# Fitting a helical minibinder to a Caldimonas protein

A proline sits on a loop of our target, next to a leucine, in a site that also offers tryptophans and acidic side chains. The target is a gamma-glutamylcyclotransferase family protein from Caldimonas thermodepolymerans. Every structure and every verdict on binding here is predicted, and none is measured.

Here is the target: MPFGTAGPSRGTGTPARAWCRPGCGATIGPPFERRRGARRKHARHPMSTLVFVYGTLKQGFPNFHRNPGRRIGGVYRTRQRLPLYVAGLPDEACAPWLVHQPGQGFQVPGELYEMPDEAMPGLDAFEEAGLPWGYERLRIEVEAVDDPSEVVTAWAYLKRPQQLSACPTLQGPFEAYTPALAAGYWLQGATP

And here is our starting minibinder: MSEEEKEKLEREKKFKSMKPIVDKLYELAKKKIPPDHPLRKRIEEIKKIVDSLKLEAPDQVYSDAGELLKEFMVYHLEKQEQ

A model of the two together, with the target as the first chain:
């Protein structure tokens, strides 16, 4: 059965364009209720979703052109230690896998973006969220590197621990997805 | 550098990345999937194709190998649930 290679999904046999990802439009705002008396952390559009990116969607990285968000603040890092691996796949080299194993690895740095809610289905499709082989979109806490008291709950795309043993090649864990680790990145069917 | 030289370098880069991964997938399939299972046969076939075509492997081979990895992941996860 032909499965469209158009759009963000890399799979066949599952019509990704017809799939509705869990969590689309289900936004939990920043931890406003964590503080007595409102203290402005960052300006947020009411129809938007906060996303933490740690891999190829970061500014200056190979898939930044797929990131429709507005950058919030400077550098953030995961509040919990999480292991970041670099995976080799037959159709994608140097893929960053942040794995949901809290307490392992490092506090991984990344960037925080305010995404329009209407952009989330496309981002979910690119990450193949909700599919057995794709990323899982989870809410995690991140903190500003320059001010660890600034804690934000944001969506991030993580691999499940069970996916590790099925992956043919993994390197890591690493402290960060650096430009050096991304240098050999390619994705089959991607345009420059 | 000419456009032909750039294309050749890009194919070499992709093949050097893909080949070891397909080899490893083949080894995992042999360890984890019974010999008569259709998925194992398809993984064995893609490895033969990759070994035969080498740098001449068209984009479809990379895509097909990627899809077989996804099927292997599903197979693996289903076995863990049993």
């Amino acid at each position: 059965m032909p499965f469209g290679t158009a759009g963000p999904s890399r799979g066949t046999g599952t019509p990704a364009r017809a799939w509705c990802r869990p969590g689309c439009g289900a936004t939990i705002g920043p931890p406003f209720e964590r503080r007595r008396g409102a203290r402005r952390k960052h300006a947020r559009h009411p129809m938007s979703t906060l996303v933490f990116v740690y891999g190829t969607l970061k500014q200056g990285f190979p898939n930044f052109h797929r990131n429709p968000g507005r950058r919030i603040g400077g550098v953030y890092r995961t509040r919990q230690r999480l292991p970041l691996y670099v995976a080799g796949l037959p159709d994608e080299a140097c893929a960053p896998w942040l794995v949901h194993q809290p307490g392992q690895g490092f506090q991984v740095p990344g960037e925080l973006y305010e995404m329009p809610d209407e952009a989330m289905p496309g981002l979910d499709a690119f990450e193949e969220a909700g599919l057995p082989w794709g990323y899982e979109r989870l809410r995690i806490e991140v903190e500003a590197v320059d001010d660890p008291s600034e804690v934000v709950t944001a969506w991030a795309y993580l691999k499940r621990p069970q996916q590790l043993s099925a992956c043919p090649t993994l390197q890591g864990p690493f402290e960060a997805y650096t430009p050096a680790l991304a240098a050999g990145y390619w994705l089959q069917g991607a345009t420059p | 550098m000419s456009e032909e030289e750039k294309e050749k370098l890009e194919r070499e880069k992709k093949f050097k990345s893909m080949k070891p991964i397909v080899d490893k997938l083949y080894e995992l399939a042999k360890k984890k999937i019974p010999p008569d299972h259709p998925l194992r046969k398809r993984i064995e076939e893609i490895k033969k194709i990759v070994d035969s075509l080498k740098l001449e492997a068209p984009d479809q081979v990379y895509s097909d190998a990627g899809e077989l990895l996804k099927e292997f992941m599903v197979y693996h996860l289903e076995k863990q649930e049993q």

That proline is the target's Pro90, and the binder meets it with helices 1 and 3. The binder has 82 residues, so higher numbers belong to the target, and lower ones are the binder's unless I say otherwise. Each step makes replacements in the baseline, the best design so far, and is compared with it.

## 1. Ser17Trp/Gly66Asn

We begin with Ser17Trp/Gly66Asn, which is predicted to bind worse. On helix 1, serine rests against the target's Trp186, while tryptophan also reaches Gly88, Glu92 and Ala93. On helix 3, asparagine hydrogen-bonds to Asp91, which glycine only brushes. Elsewhere, packing against Gln188 and Ser165 slips, so the added bulk may disturb the wider fit. We keep the starting design.

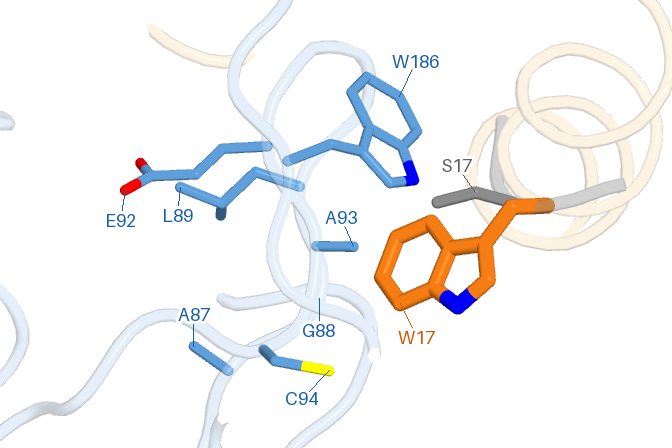
Ser17Trp, with the old side chain gray, the new one orange, and target residues including Glu92, Ala93 and Trp186 blue. Each close-up shows one of several predicted models, with close polar atoms joined by dashes; the text follows the consensus of the predictions, so the two can differ.

## 2. Lys13Tyr/Lys70Tyr

Lys13Tyr/Lys70Tyr is expected to hurt badly. Tyr13 keeps the lysine's contact with Gly184, adds a hydrogen bond to its backbone and touches Trp186. Tyr70 stays against Trp133 and hydrogen-bonds to the target's Arg10, but a neutral ring cannot preserve the salt bridge to Glu128. That lost charge pair is a plausible cause, though the two replacements are not tested apart.

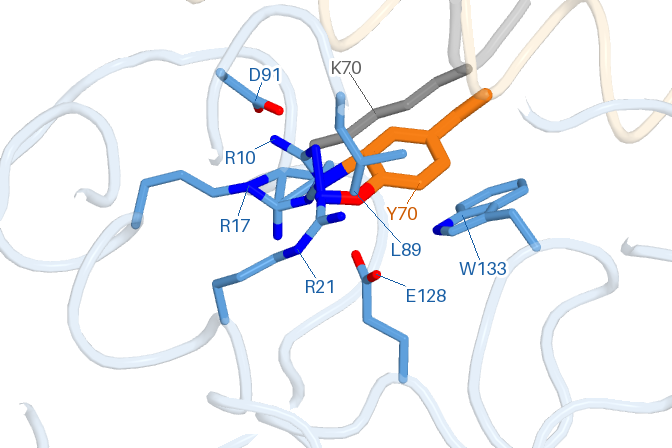
Lys70Tyr, with the target's Arg10, Glu128 and Trp133.

## 3. Ala65Met/Gln80Ile

With Ala65Met/Gln80Ile, predicted binding is about the same, and the baseline stands. Methionine lies against Pro90 just as alanine does, and its extra length finds no new partner. Position 80, near the end of helix 3, only skims the target with either side chain.

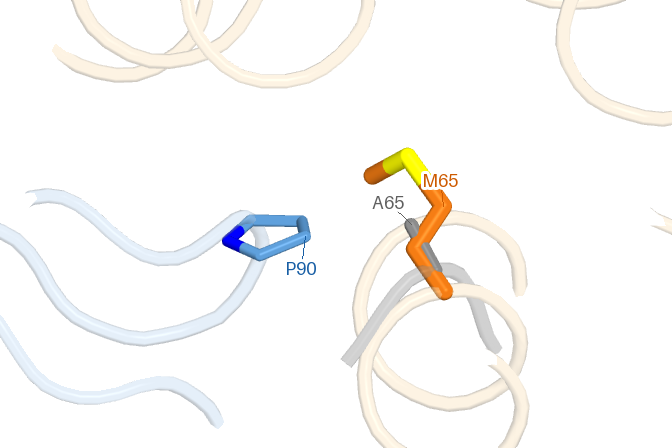
Ala65Met beside the target's Pro90.

## 4. Leu25Ile/Val74Met

Next comes Leu25Ile/Val74Met, expected to make little difference. Leu25 on helix 1 grazes Pro168, whereas isoleucine settles against both Pro90 and Pro168. Methionine at 74 meets the same Pro132 and Trp133 as valine. These hydrophobic exchanges seem tolerated, but we carry neither forward.

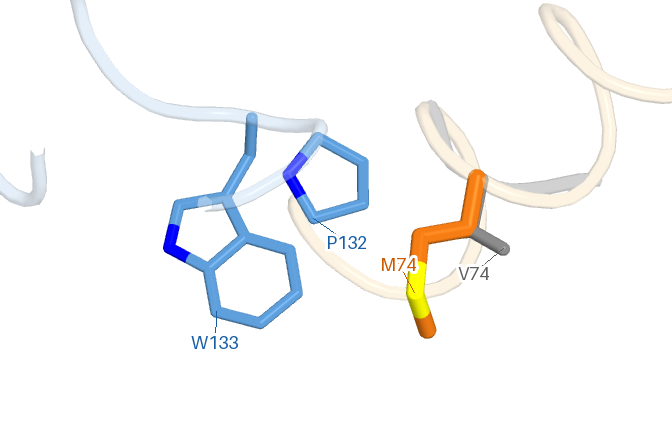
Val74Met with the target's Pro132 and Trp133.

## 5. Ala65Leu/Val74Trp

The Ala65Leu/Val74Trp design is predicted to bind worse. Leucine keeps alanine's contact with Pro90. Tryptophan at 74 holds on to Pro132 but loses Trp133, and the binder's neighbouring Met73 comes away from Ala166. Perhaps this spot accommodates valine or a flexible methionine more easily than a broad, rigid ring, although Leu65 may share the blame.

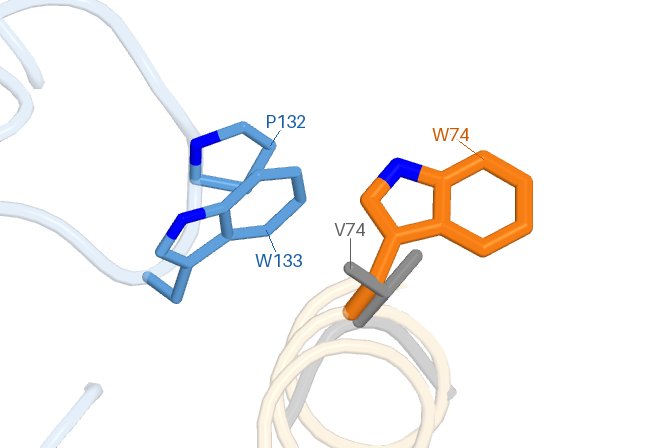
Val74Trp with the target's Pro132 and Trp133.

## 6. Ala65Ile/Glu67Leu

For Ala65Ile/Glu67Leu, the prediction is far worse binding. Position 65 still touches Pro90, and position 67 has no lasting target partner before or after, so the contacts do not explain a drop this large. Isoleucine favors helices less than alanine does, and leucine removes a charge, so the trouble might lie within helix 3 itself.

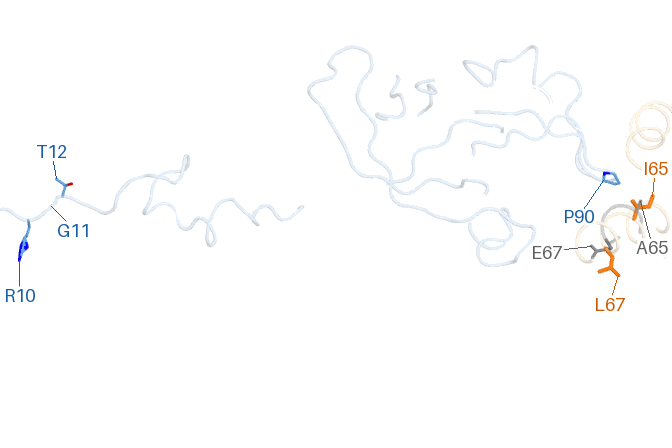
Ala65Ile/Glu67Leu, with the target's Arg10, Gly11, Thr12 and Pro90.

## 7. Leu9Glu/Asp59Gln

Leu9Glu/Asp59Gln is predicted to bind better, and it becomes our baseline. Position 9 stays off the interface. At 59, glutamine still leans on Gln188 but gives up aspartate's hydrogen bond to it.

Along helix 1, Ser17 trades packing against Trp186 for a hydrogen bond, Met18 reaches Trp186, and Lys24 reaches Thr169. But those same gains appear in steps 3 and 5 with no predicted benefit, so the contacts leave this result unexplained. Both replacements go forward, and neither gets sole credit.

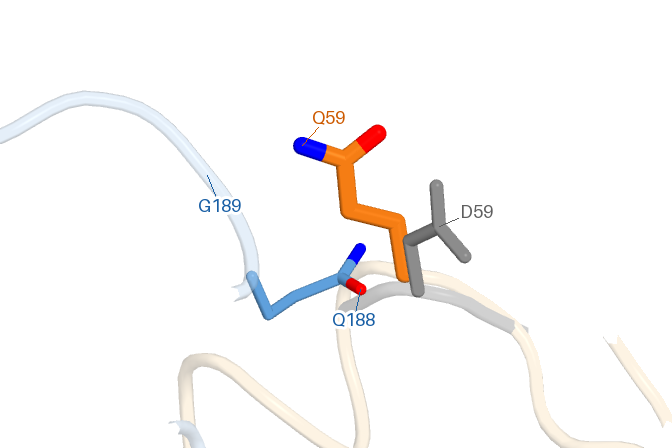
Asp59Gln near the target's Gln188 and Gly189.

## 8. Ser17Tyr/Gln59Asn

From this baseline, Ser17Tyr/Gln59Asn is expected to hurt a great deal. Tyrosine exchanges serine's hydrogen bond to Trp186 for bonds to the backbone of Leu89 and Glu92, and lies against Ala93 and Trp186. The shorter asparagine lets go of Gln188. Meanwhile the binder's Lys14, Met18 and Tyr62 all lose Trp186, which may cost more than the new bonds return.

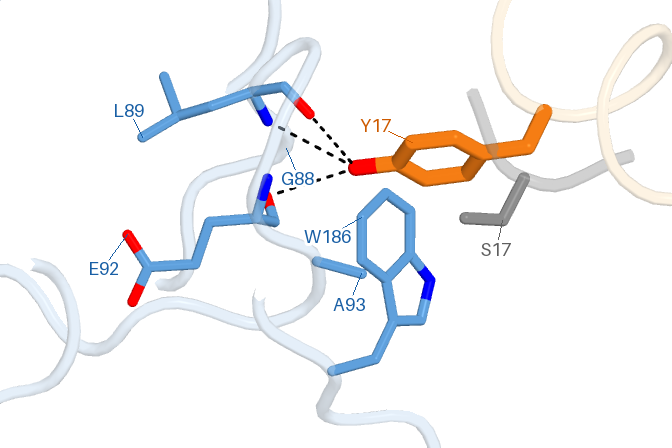
Ser17Tyr among the target's Leu89, Glu92, Ala93 and Trp186.

## 9. Ser17Tyr/Gly66Asn

Ser17Tyr/Gly66Asn leaves predicted binding roughly unchanged, so the baseline stays. This time tyrosine hydrogen-bonds to the backbone of Cys94 and touches Gly88, Ala93 and Trp186. Asn66 again bonds to Asp91, Gln59 gains a bond to Gln188, and only Met18 loses Trp186. So tyrosine can be accommodated at 17, and its effect seems to depend on the accompanying replacement.

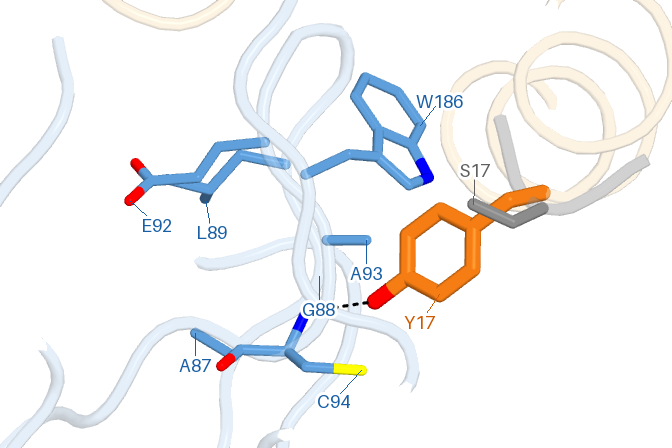
Ser17Tyr among the target's Gly88, Ala93, Cys94 and Trp186.

## 10. Lys14Met/Ser17Trp

Now take Lys14Met/Ser17Trp, which is predicted to bind far worse. In the baseline, Lys14 lies along Trp186 and hydrogen-bonds to Gln188, while Ser17 bonds to Trp186. The variant cannot be placed reliably on the target, so we have no new contacts to read. Both designs with Trp17 fare poorly, which makes it a suspect, though it is never tested alone.

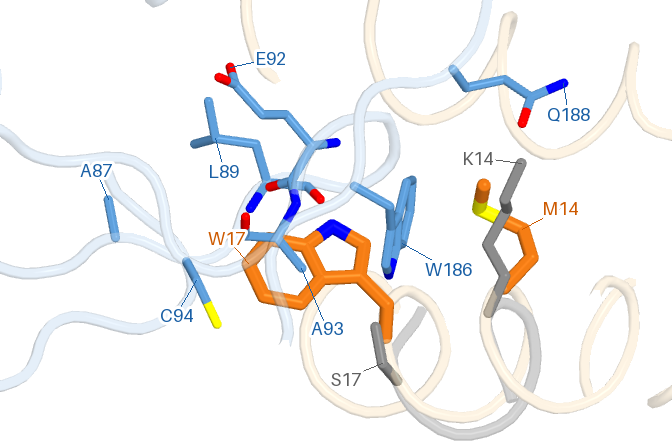
Lys14Met/Ser17Trp laid onto the earlier design's pose, with the target's Ala93, Trp186 and Gln188.

## 11. Leu25Glu/Phe72Leu

Leu25Glu/Phe72Leu is expected to hurt. Glutamate presses against Pro168, bringing a charge to a nonpolar ring that leucine only grazes. At 72, phenylalanine reaches Ala166 and the smaller leucine does not. Helix 1 also loses contacts with Trp186 and Thr169. Either the misplaced charge or the missing aromatic ring could be responsible.

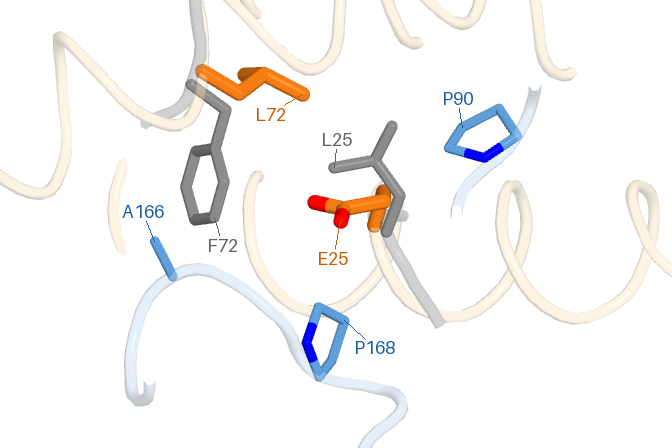
Leu25Glu/Phe72Leu with the target's Pro90, Ala166 and Pro168.

## 12. Arg42Lys/Leu69Trp

With Arg42Lys/Leu69Trp, the design is predicted to bind better, and both replacements enter the baseline. Position 42 is on helix 2 and makes no consistent target contact with either residue. Leu69, on helix 3, touches Leu89, Pro90 and Pro168. Tryptophan keeps those partners, extends to Trp97 and Trp133, and hydrogen-bonds to the backbone of Ala166. The binder's Leu28 also gains Ala166, and His76 bonds to the backbone of Gln162.

An indole ring offers a wide nonpolar face and an NH donor, a good match for a hydrophobic patch with a backbone carbonyl beside it. That makes Trp69 the likelier contributor, though no variant isolates it.

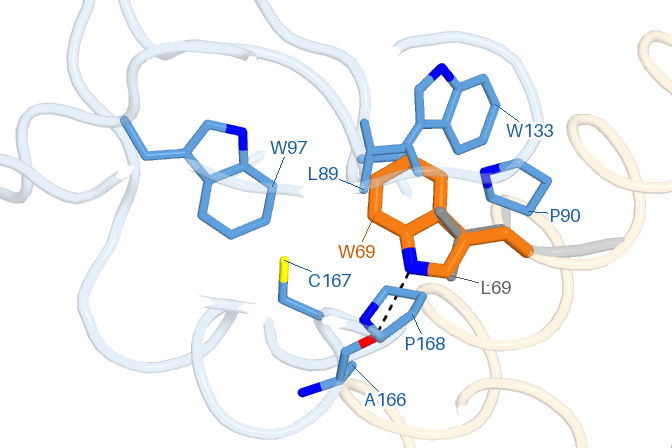
Leu69Trp among the target's Leu89, Pro90, Trp97, Trp133, Ala166 and Pro168.

## 13. Gly66Leu/Met73Glu

Gly66Leu/Met73Glu is predicted to bind much worse. Where glycine hardly meets the target, leucine sets a greasy side chain against the acidic Asp91. Glutamate at 73 keeps methionine's contacts with Trp133 and Gln163 but loses Ala166, and puts a charge beside an aromatic ring. Each looks like a polarity mismatch, and we cannot divide the cost between them.

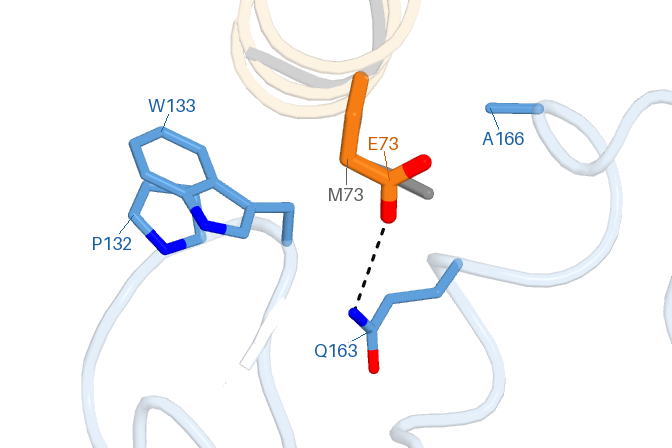
Met73Glu with the target's Pro132, Trp133, Gln163 and Ala166.

## 14. Trp69Tyr/Leu77Arg

The pair Trp69Tyr/Leu77Arg is expected to hurt. Tyrosine retreats to the partners leucine had, giving up Trp97, Trp133 and the bond to Ala166. Arginine at 77 keeps Pro132, loses Gln162 and comes close to the target's Arg160, another positive charge. Reduced reach and charge repulsion are both reasonable explanations.

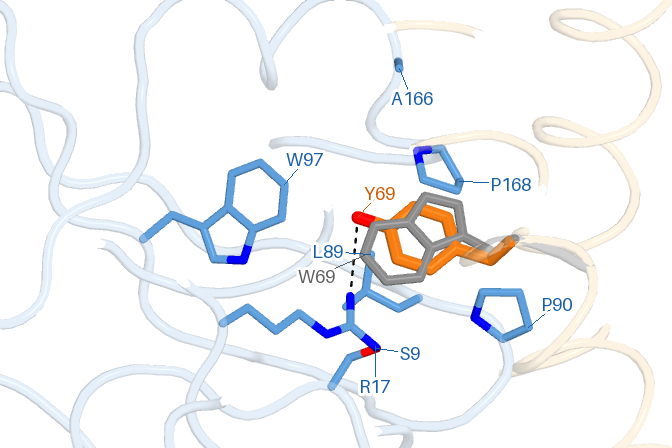
Trp69Tyr with the target's Leu89, Pro90, Trp97, Ala166 and Pro168.

## 15. Lys14Glu/Ala65Lys

After Lys14Glu/Ala65Lys, predicted binding is far worse. Position 14 still touches Trp186 despite its reversed charge. Lys65 keeps alanine's contact with Pro90 and adds a hydrogen bond to its backbone, but the binder's Met18 loses that proline. Lysine may be disrupting the nonpolar cover over Pro90, and the charge reversal may matter too.

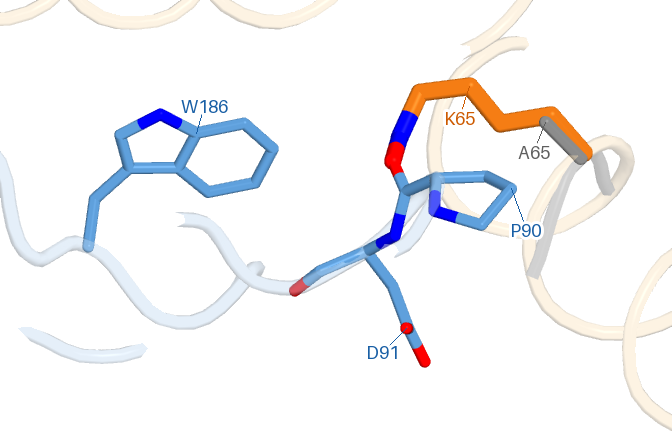
Ala65Lys with the target's Pro90, Asp91 and Trp186.

## 16. His76Ala/Glu78Lys

His76Ala/Glu78Lys is expected neither to help nor to hurt, and we leave it behind. Alanine gives up histidine's hydrogen bonds to Ser165 and the backbone of Gln162, and scarcely reaches Ala166. However, the binder's Gln80, one helical turn along, picks up both bonds, which may compensate. Position 78 remains off the interface.

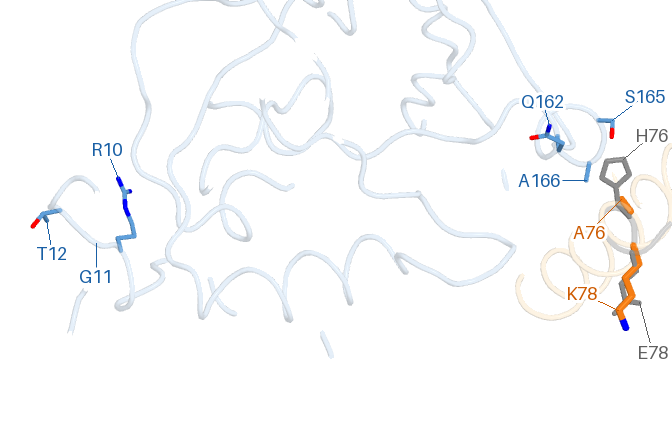
His76Ala/Glu78Lys, with target residues including Gln162, Ser165 and Ala166.

## 17. Tyr62Leu/Leu77Ser

Tyr62Leu/Leu77Ser is predicted to bind worse. Tyrosine spans Trp186 and Gln188, while leucine reaches only Gln188. Trp186 also loses its contact with Met18 and its hydrogen bond with Ser17, which now simply rests against it. At 77, serine loses Gln162 and just skims Pro132. Smaller side chains appear to thin the packing at both ends of the interface.

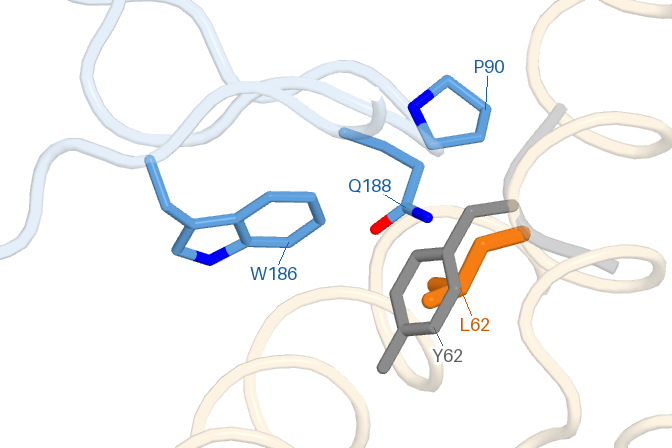
Tyr62Leu with the target's Pro90, Trp186 and Gln188.

## What this target wants

The best design is the one from step 12. It carries Leu9Glu/Arg42Lys/Asp59Gln/Leu69Trp and is predicted to bind far better than the start, with a confidently modelled interface.

Here is its sequence: MSEEEKEKEEREKKFKSMKPIVDKLYELAKKKIPPDHPLRKKIEEIKKIVDSLKLEAPQQVYSDAGELWKEFMVYHLEKQEQ

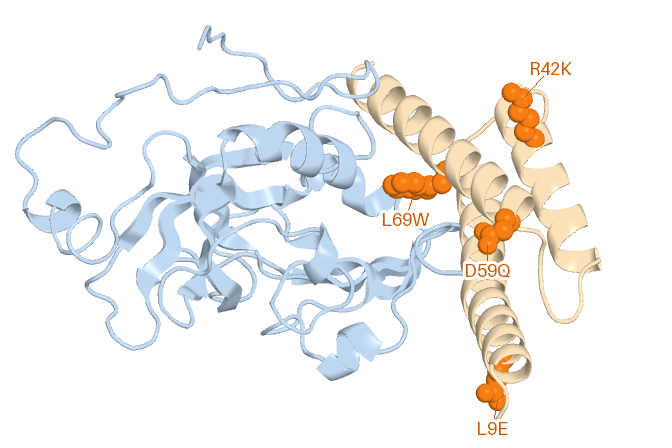
The final complex, with the target pale blue, the binder pale orange, and side chains that differ from the start as orange spheres.

The predictions favor a nonpolar centre over the target's Leu89, Pro90 and Pro168, supplied by the binder's Met18, Ile21, Ala65 and Trp69. Tryptophan reaches furthest of the residues tried at 69 and adds a backbone hydrogen bond. At 65, alanine seems sufficient, since no design with anything larger comes out ahead.

On one side, they favor keeping the target's Trp186 surrounded by Lys14, a small polar Ser17, Met18 and an aromatic Tyr62. On the other, they favor a positive Lys70 opposite Glu128, with hydrophobic residues at 72, 73, 74 and 77 covering Pro132, Trp133 and Ala166. The hydrogen bonds to Gln162 and Ser165 can apparently come from either position 76 or 80.

Because the replacements come in pairs, the cautions remain inferences. The predictions lean against charges at 25, 65, 73 and 77, tryptophan at 17 or 74, smaller side chains at 62, 72 and 77, and giving up the lysines at 14 and 70. And since several designs gain hydrogen bonds yet are predicted to bind worse, always weigh a new contact against what the rest of the interface loses.